The starting design was a 68-residue helical minibinder that rested its first and third helices against the protein kinase domain of human 2-5A-dependent ribonuclease. All structures and binding outcomes described here were predicted by a model, not measured.

Target sequence: IDEKYKIADTSEGGIYLGFYEKQEVAVKTFCEGSPRAQREVSCLQSSRENSHLVTFYGSESHRGHLFVCVTLCEQTLEACLDVHRGEDVENEEDEFARNVLSSIFKAVQELHLSCGYTHQDLQPQNILIDSKKAAHLADFDKSIKWAGDPQEVKRDLEDLGRLVLYVVKKGSISFEDLKAQSNEEVVQLSPDEETKDLIHRLFHPGEHVRDCLSDLLGHPFF

Starting binder: GLSDALDRLLDIFQEVQERVKENGGKDTEEIEKEALEALDNITDDDPRFEHLRNVLREAVRAYLKLFS

In silico complex, binder last:
């Protein structure tokens, strides 16, 4: 692998530009056999035919490293919102927020129900925006195959509530700051009653925790 | 072709990294402006090229954000 092609650093190596059968891809590197590498590949293999998750092209081991090929996206959600904050087009911003959040909710729902995993690290840096401005869920190196613990689903839902507020506020409150606040504090920061109700319901999913997102995709916010 | 154009994009990103290292993380706004202009001046007819250029634009922005 050529270090000239590295476009970002990660804890176990980096992200490189690459090509898989002439398709430009992101190549994420890991130390072979690491727990993070195992979680990433296991989750990606379960996520076939999902348009809201990054596409898995394949993986290859070479000289003690694992190379994981996925969709190459232009921006993270954080970077995308920095650009939108500088634009003075209010109608496009409202539609963008609803579209992005709808895609994120659908992605997490599909991960929970179709793949049987929880993400455990939902944050703006792990939401990728492609060239068509569609959102894709990425970075499954902390994911957990769900065996029935409702707290694992609730952690994802709590992060989603913070992502709702993050997107609605156009990234003006850092995600780290939102993570440091209690659920009640996050609800109180909501700018209007529809957003407040959506976030409140994410924080109170009821007994059937994996049904929450299906119900909320019909919420008046969308 | 695309290989030559991509190599030029990557040269610009490498130059950004070298300038930051030499300057101790100073003048990042000027470095960013010059780098983004240089990236925009590179052209290629391959349908994948604009995607790759946009990826490199964002890589420059992300790298420089670490120093601001």
């Amino acid at each position: 692998i050529d270090e000239k092609y590295k476009i970002a650093d990660t804890s176990e190596g980096g992200i490189y530009l690459g090509f898989y059968e002439k398709q430009e891809v992101a190549v994420k590197t890991f130390c072979e056999g690491s727990p993070r590498a195992q979680r990433e590949v296991s989750c990606l293999q379960s996520s076939r035919e999902n348009s809201h998750l990054v596409t898995f092209y394949g993986s290859e081991s070479h000289r003690g490293h694992l190379f994981v090929c996925v969709t190459l996206c232009e921006q993270t959600l954080e970077a995308c919102l920095d650009v939108h904050r500088g634009e003075d087009v209010e109608n496009e911003e409202d539609e963008f927020a609803r579209n992005v959040l709808s895609s994120i909710f659908k992605a997490v729902q599909e991960l929970h129900l179709s793949c049987g995993y929880t993400h455990q690290d939902l944050q703006p840096q792990n939401i990728l925006i492609d060239s068509k401005k569609a959102a894709h869920l990425a970075d499954f190196d902390k994911s957990i195959k769900w065996a029935g613990d409702p707290q694992e689903v609730k952690r994802d839902l709590e992060d989603l509530g913070r992502l709702v507020l993050y997107v609605v506020k156009k990234g003006s409150i850092s995600f780290e700051d939102l993570k440091a606040q209690s659920n009640e504090e996050v609800v109180q920061l909501s700018p209007d009653e529809e957003t407040k109700d959506l976030i409140h319901r994410l924080f109170h999913p009821g007994e059937h925790v994996r049904d929450c997102l299906s119900d909320l995709l019909g919420h008046p916010f969308f | 072709g695309l290989s030559d154009a991509l190599d030029r994009l990557l040269d610009i990103f490498q130059e950004v990294q070298e300038r930051v290292k030499e300057n101790g993380g100073k003048d990042t706004e000027e470095i960013e402006k010059e780098a983004l202009e240089a990236l925009d001046n590179i052209t290629d007819d391959d349908p994948r090229f604009e995607h790759l250029r946009n990826v490199l634009r964002e890589a420059v922005r992300a790298y420089l954000k670490l120093f601001s």

On helix 1, binder Leu2, Leu6, Leu10 and Phe13 covered a patch around target Tyr5, Ile7 and Phe19, while binder Asp7 and Asp11 paired with target Lys4. Helix 3 ran across the target's strand residues Leu17, Glu24, Glu74 and Gln75, and its Lys65 reached Glu78 and Asp82 on a target helix. Each trial was made from, and compared with, the best design so far, called the current lead.

Trial 1 made the swap H51Y in helix 3 and ranked far lower than the start. The histidine had hydrogen-bonded to target Glu24 and the backbone of target Leu72. The larger tyrosine may not have fitted there, but the binder could not be placed reliably, so its new contacts were uncertain.

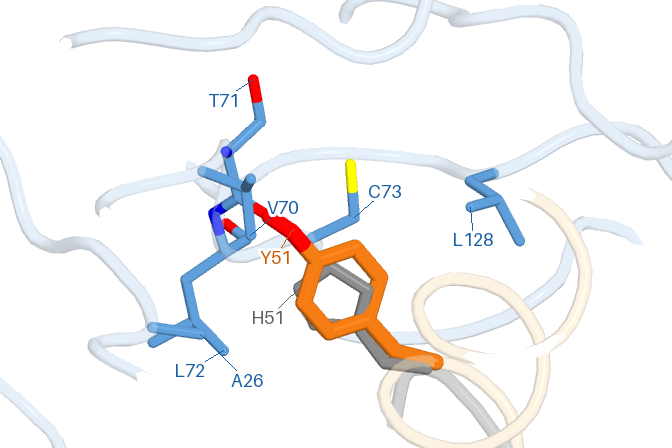
H51Y near target Thr71, Leu72 and Cys73, with the earlier binder overlaid on the new pose (old side chain gray, new one orange, target residues blue). In every panel, a dashed line is a polar contact in that particular model; the text counts only contacts that most of the models share.

In trial 2, E58N in helix 3 was predicted to boost binding. Asparagine kept the glutamate's contacts with target Glu74 and Gln75 and added a hydrogen bond to the Glu74 backbone. Removing a negative charge beside that acidic residue probably helped too. This variant became the current lead.

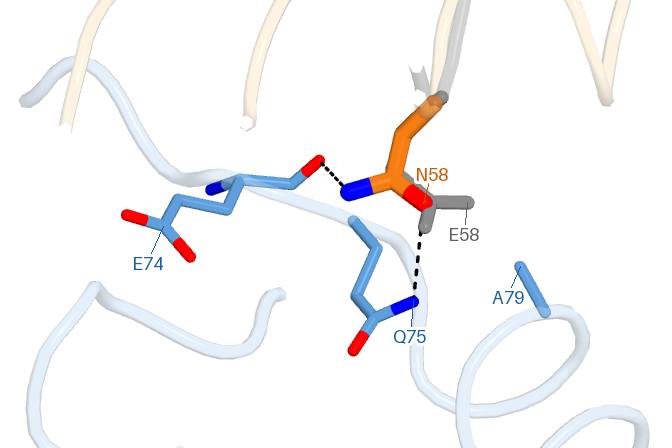
E58N beside target Glu74, Gln75 and Ala79.

Trial 3 combined R8E and D11A in helix 1, and predicted affinity decreased. Binder position 8 had no lasting target contact with either side chain, whereas Ala11 gave up the salt bridge to target Lys4. That loss was a plausible cause, though the swaps were not tested separately.

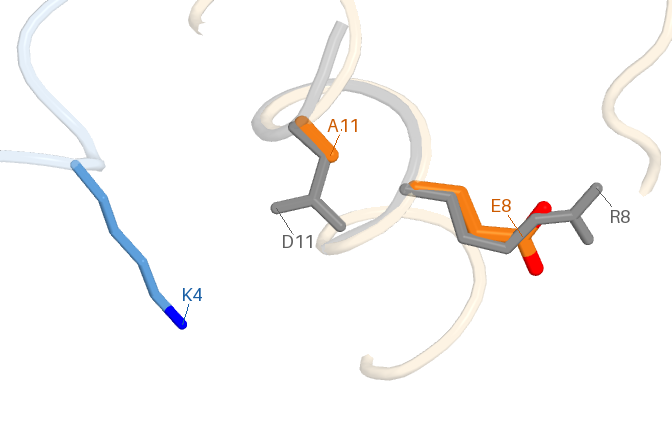
R8E and D11A, shown with target Lys4.

With F13Y in helix 1, trial 4 ranked about level with the current lead and was not kept. Packing against target Ile7 gave way to a hydrogen bond with that residue's backbone, apparently an even trade.

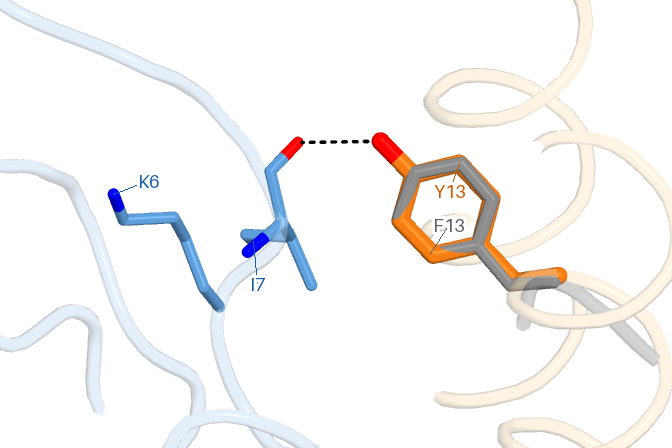
F13Y next to target Lys6 and Ile7.

Trial 5, H51R, came out behind in the prediction. Arginine formed salt bridges with target Glu24 and Glu74 but lost the histidine's backbone hydrogen bond to target Leu72 and its contacts with target Cys73 and Ser131. Binder Leu52, Asn54 and Val55 also lost contacts, suggesting that fit mattered more here than complementary charge.

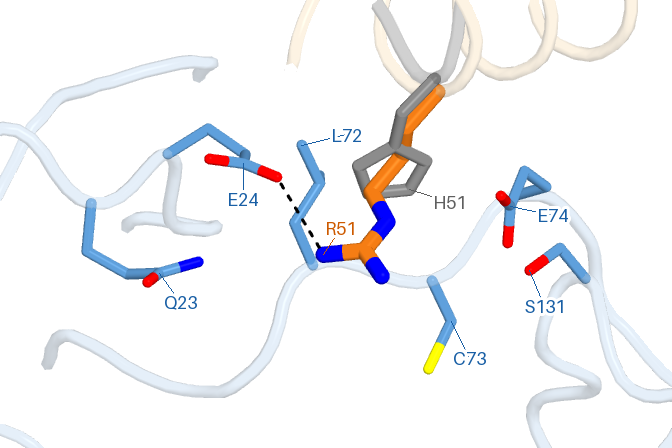
H51R among target Glu24, Leu72, Glu74 and Ser131.

The helix 3 swap N54Y, in trial 6, was predicted to diminish binding sharply. Tyrosine still lay against target Glu74 but lacked the asparagine's hydrogen bond, and binder His51 lost its own bond to that residue. The bulky ring seemed to disturb a closely fitted polar network.

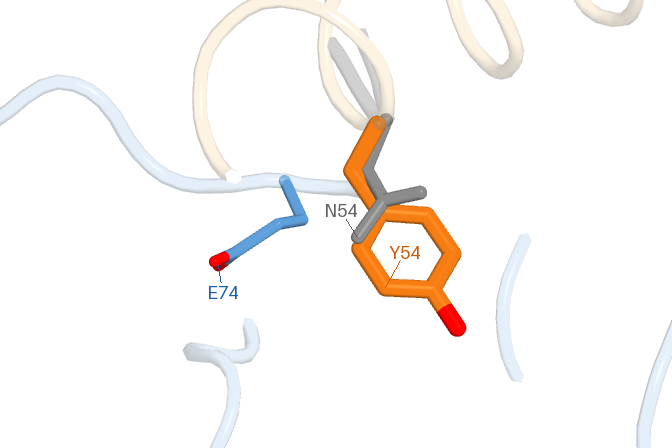
N54Y beside target Glu74.

Trial 7 put R48W and V55W into helix 3 and ranked much lower. Binder Arg48 had hydrogen-bonded to the backbone of target Lys22, and binder Val55 had nestled against target Leu72 and Glu74. Crowding by the tryptophans was plausible, but no dependable arrangement of the complex emerged, and neither swap could be singled out.

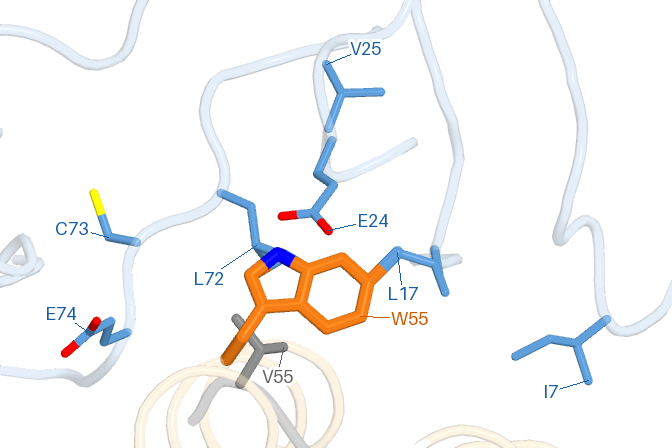
V55W amid target Ile7, Leu17, Leu72 and Glu74.

Carrying R48Q and R61E in helix 3, the trial 8 variant was predicted to bind more weakly. Binder Gln48 kept the backbone bond to target Lys22 and added a hydrogen bond to target Glu24, while binder position 61 lost a glancing contact with target Val83. Together the swaps made the helix more negative, which may have suited this acidic surface poorly.

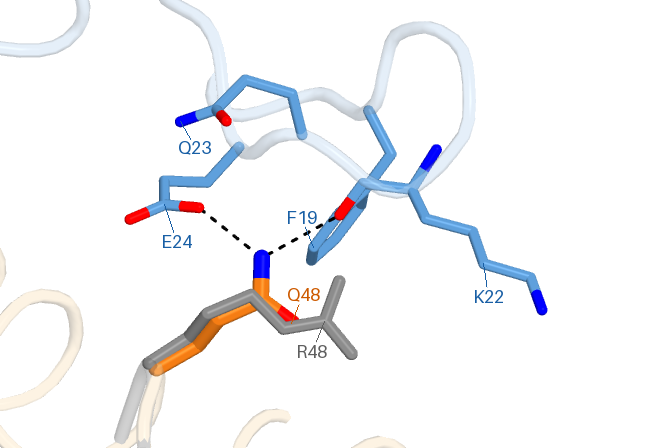
R48Q with target Phe19, Lys22 and Glu24.

Trial 9 paired H51N with N58T, and predicted affinity decreased steeply. The backbone hydrogen bonds to target Leu72 and Glu74 survived, but both binder positions lost their packing, and position 58 no longer bonded to target Gln75. Backbone bonds alone appeared insufficient, although each swap's share of the loss was unknown.

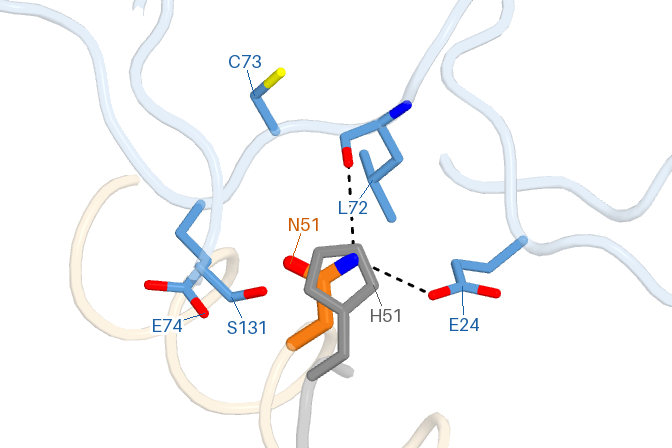
H51N among target Glu24, Leu72 and Glu74.

In trial 10, S3E and L10F in helix 1 came out ahead in the prediction. Binder position 3 made no stable target contact before or after. Binder Phe10 kept the leucine's contacts with target Lys4 and Tyr5 and also reached target Ile7 and Leu17. Fuller coverage of this hydrophobic patch was a likely explanation, though neither swap was isolated. Both were carried into the current lead.

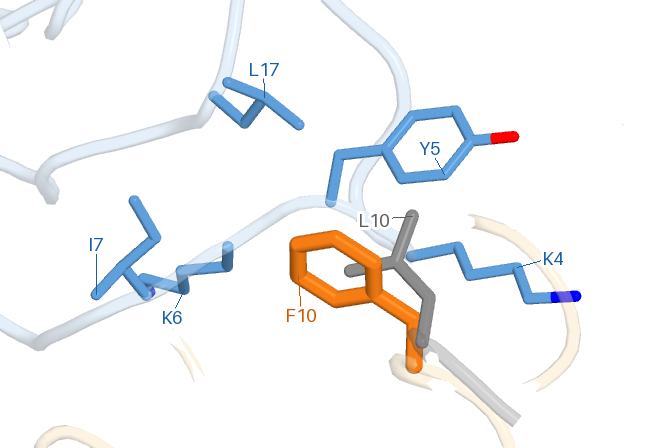
L10F against target Lys4, Tyr5, Ile7 and Leu17.

Trial 11 introduced R53Q and N58G in helix 3 and ranked lower. Neither residue at binder position 53 engaged the target steadily. Glycine only grazed target Glu74 and lost the asparagine's hydrogen bonds to it and to target Gln75. That loss, perhaps along with glycine's tendency to loosen helices, could explain the pair's result.

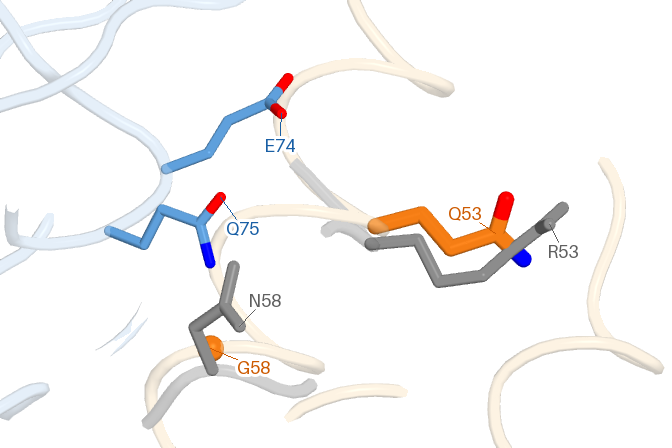
R53Q and N58G, shown with target Glu74 and Gln75.

For trial 12, L6F in helix 1 and K65N in helix 3 were predicted to diminish binding greatly. Binder Phe6 touched target Tyr5 and Leu17, where leucine had touched Leu17 and Phe19. Binder Asn65 lost the lysine's salt bridges to target Glu78 and Asp82. The shifted packing, the lost charge or both could have been responsible.

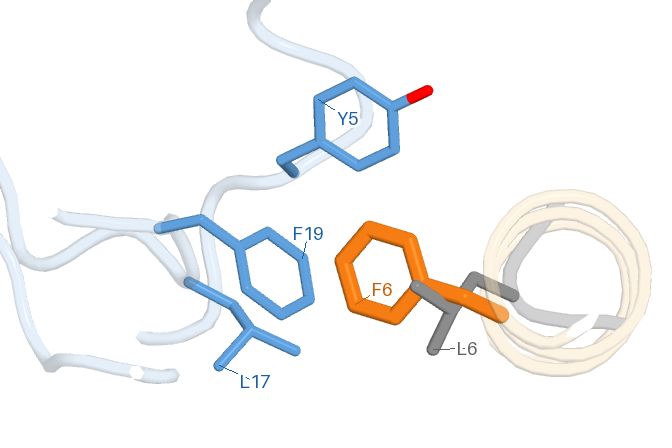
L6F near target Tyr5, Leu17 and Phe19.

Trial 13 made the single swap L56F in helix 3, and predicted affinity increased. The leucine had made no sustained target contact, but phenylalanine reached target Tyr5, Ile7 and Leu17. Binder Phe10 gave up target Lys4 and Leu17 and met target Lys6. The new ring probably filled out the same hydrophobic patch from helix 3, and the variant became the current lead.

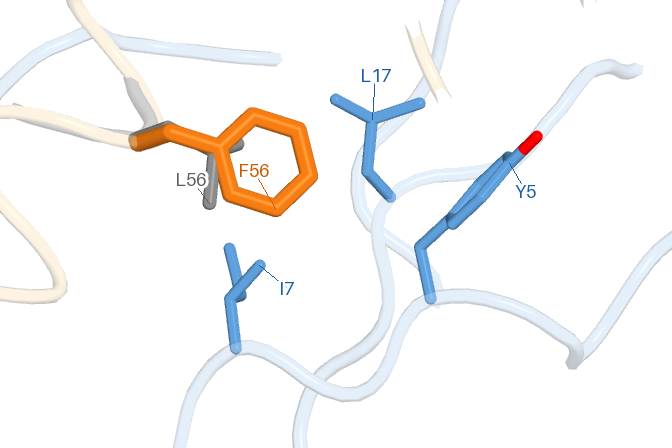
L56F with target Tyr5, Ile7 and Leu17.

R61S, in trial 14, left predicted affinity essentially unchanged, so the current lead stood. Arginine had only brushed target Val83, and serine had no regular partner on the target, suggesting that this position contributed little.

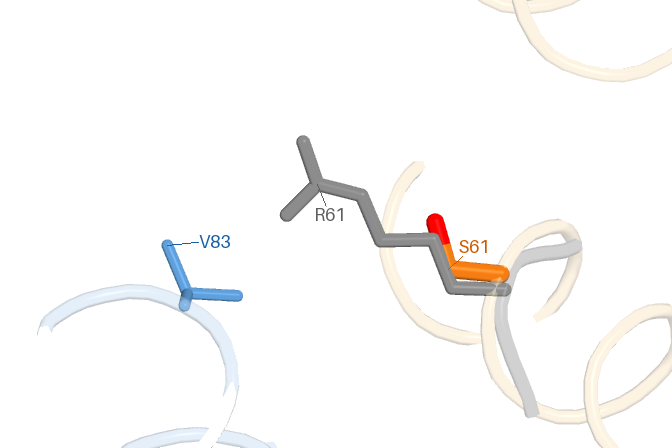
R61S near target Val83.

Trial 15 tested R48K, which came out about even in the prediction and was not adopted. Lysine reproduced the arginine's backbone bond to target Lys22 and its salt bridge to target Glu24, so either long, positive side chain seemed to serve.

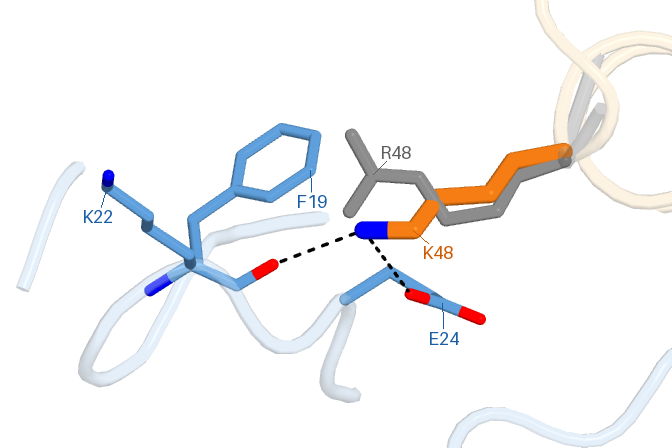
R48K beside target Phe19, Lys22 and Glu24.

Trial 16 joined L39I in helix 2 with H51R, and the variant was predicted to bind far more weakly. Binder position 39 had no steady hold on the target either way. Binder Arg51 again paired with target Glu24 and Glu74, this time keeping the backbone bond to target Leu72, but lost the packing against Leu72 and target Ser131. As in trial 5, binder Asn54 lost its hydrogen bond to target Glu74, again suggesting that arginine disturbed its neighbors. The larger drop could not be assigned to L39I, since the current lead had also changed.

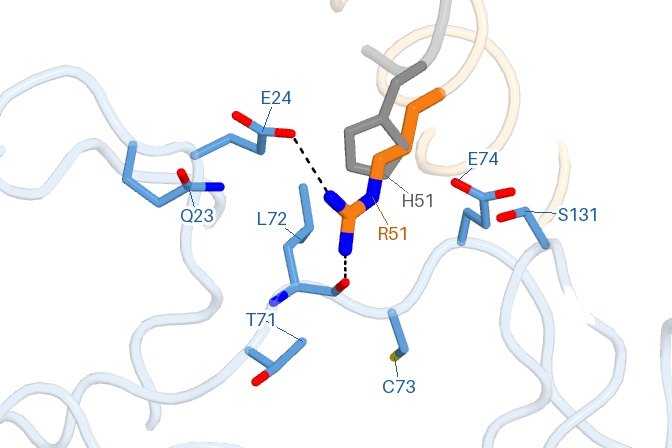
H51R with target Glu24, Leu72, Cys73 and Glu74.

The best design overall came from trial 13. It carried S3E, L10F, L56F and E58N, ranked far higher than the start, and had a confidently predicted interface.

Final binder: GLEDALDRLFDIFQEVQERVKENGGKDTEEIEKEALEALDNITDDDPRFEHLRNVFRNAVRAYLKLFS

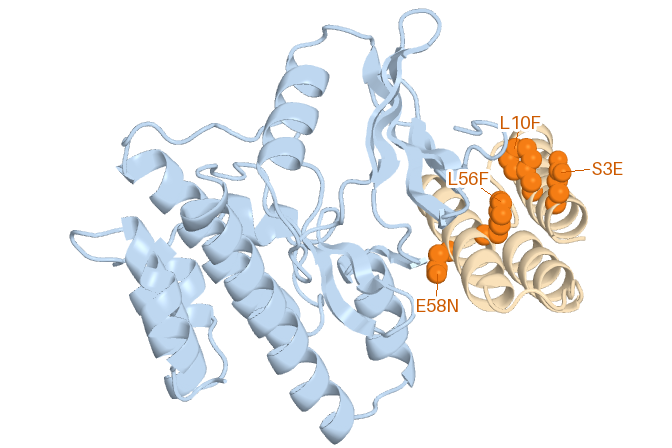
The whole final complex, with the target pale blue, the binder pale orange and the side chains that differ from the start as orange spheres.

Taken together, the predictions favored hydrophobic cover over target Tyr5, Ile7, Leu17 and Phe19, supplied by binder Phe10 and Phe56 with support from Leu6, Phe13, Leu52 and Val55. Around target Leu72, Glu74 and Gln75, they favored compact hydrogen-bonding side chains: binder His51, Asn54 and Asn58. Complementary charges lined the edges, with helix 1 acids facing target Lys4, arginine or lysine at binder position 48 facing target Glu24, and binder Lys65 facing target Glu78 and Asp82. The binder tolerated tyrosine at 13 and serine at 61. The clearest things to avoid were replacing His51 and putting a bulky ring at 54. Paired swaps also argued, less directly, against tryptophans at 48 and 55, glycine or threonine at 58, and removing the edge salt bridges.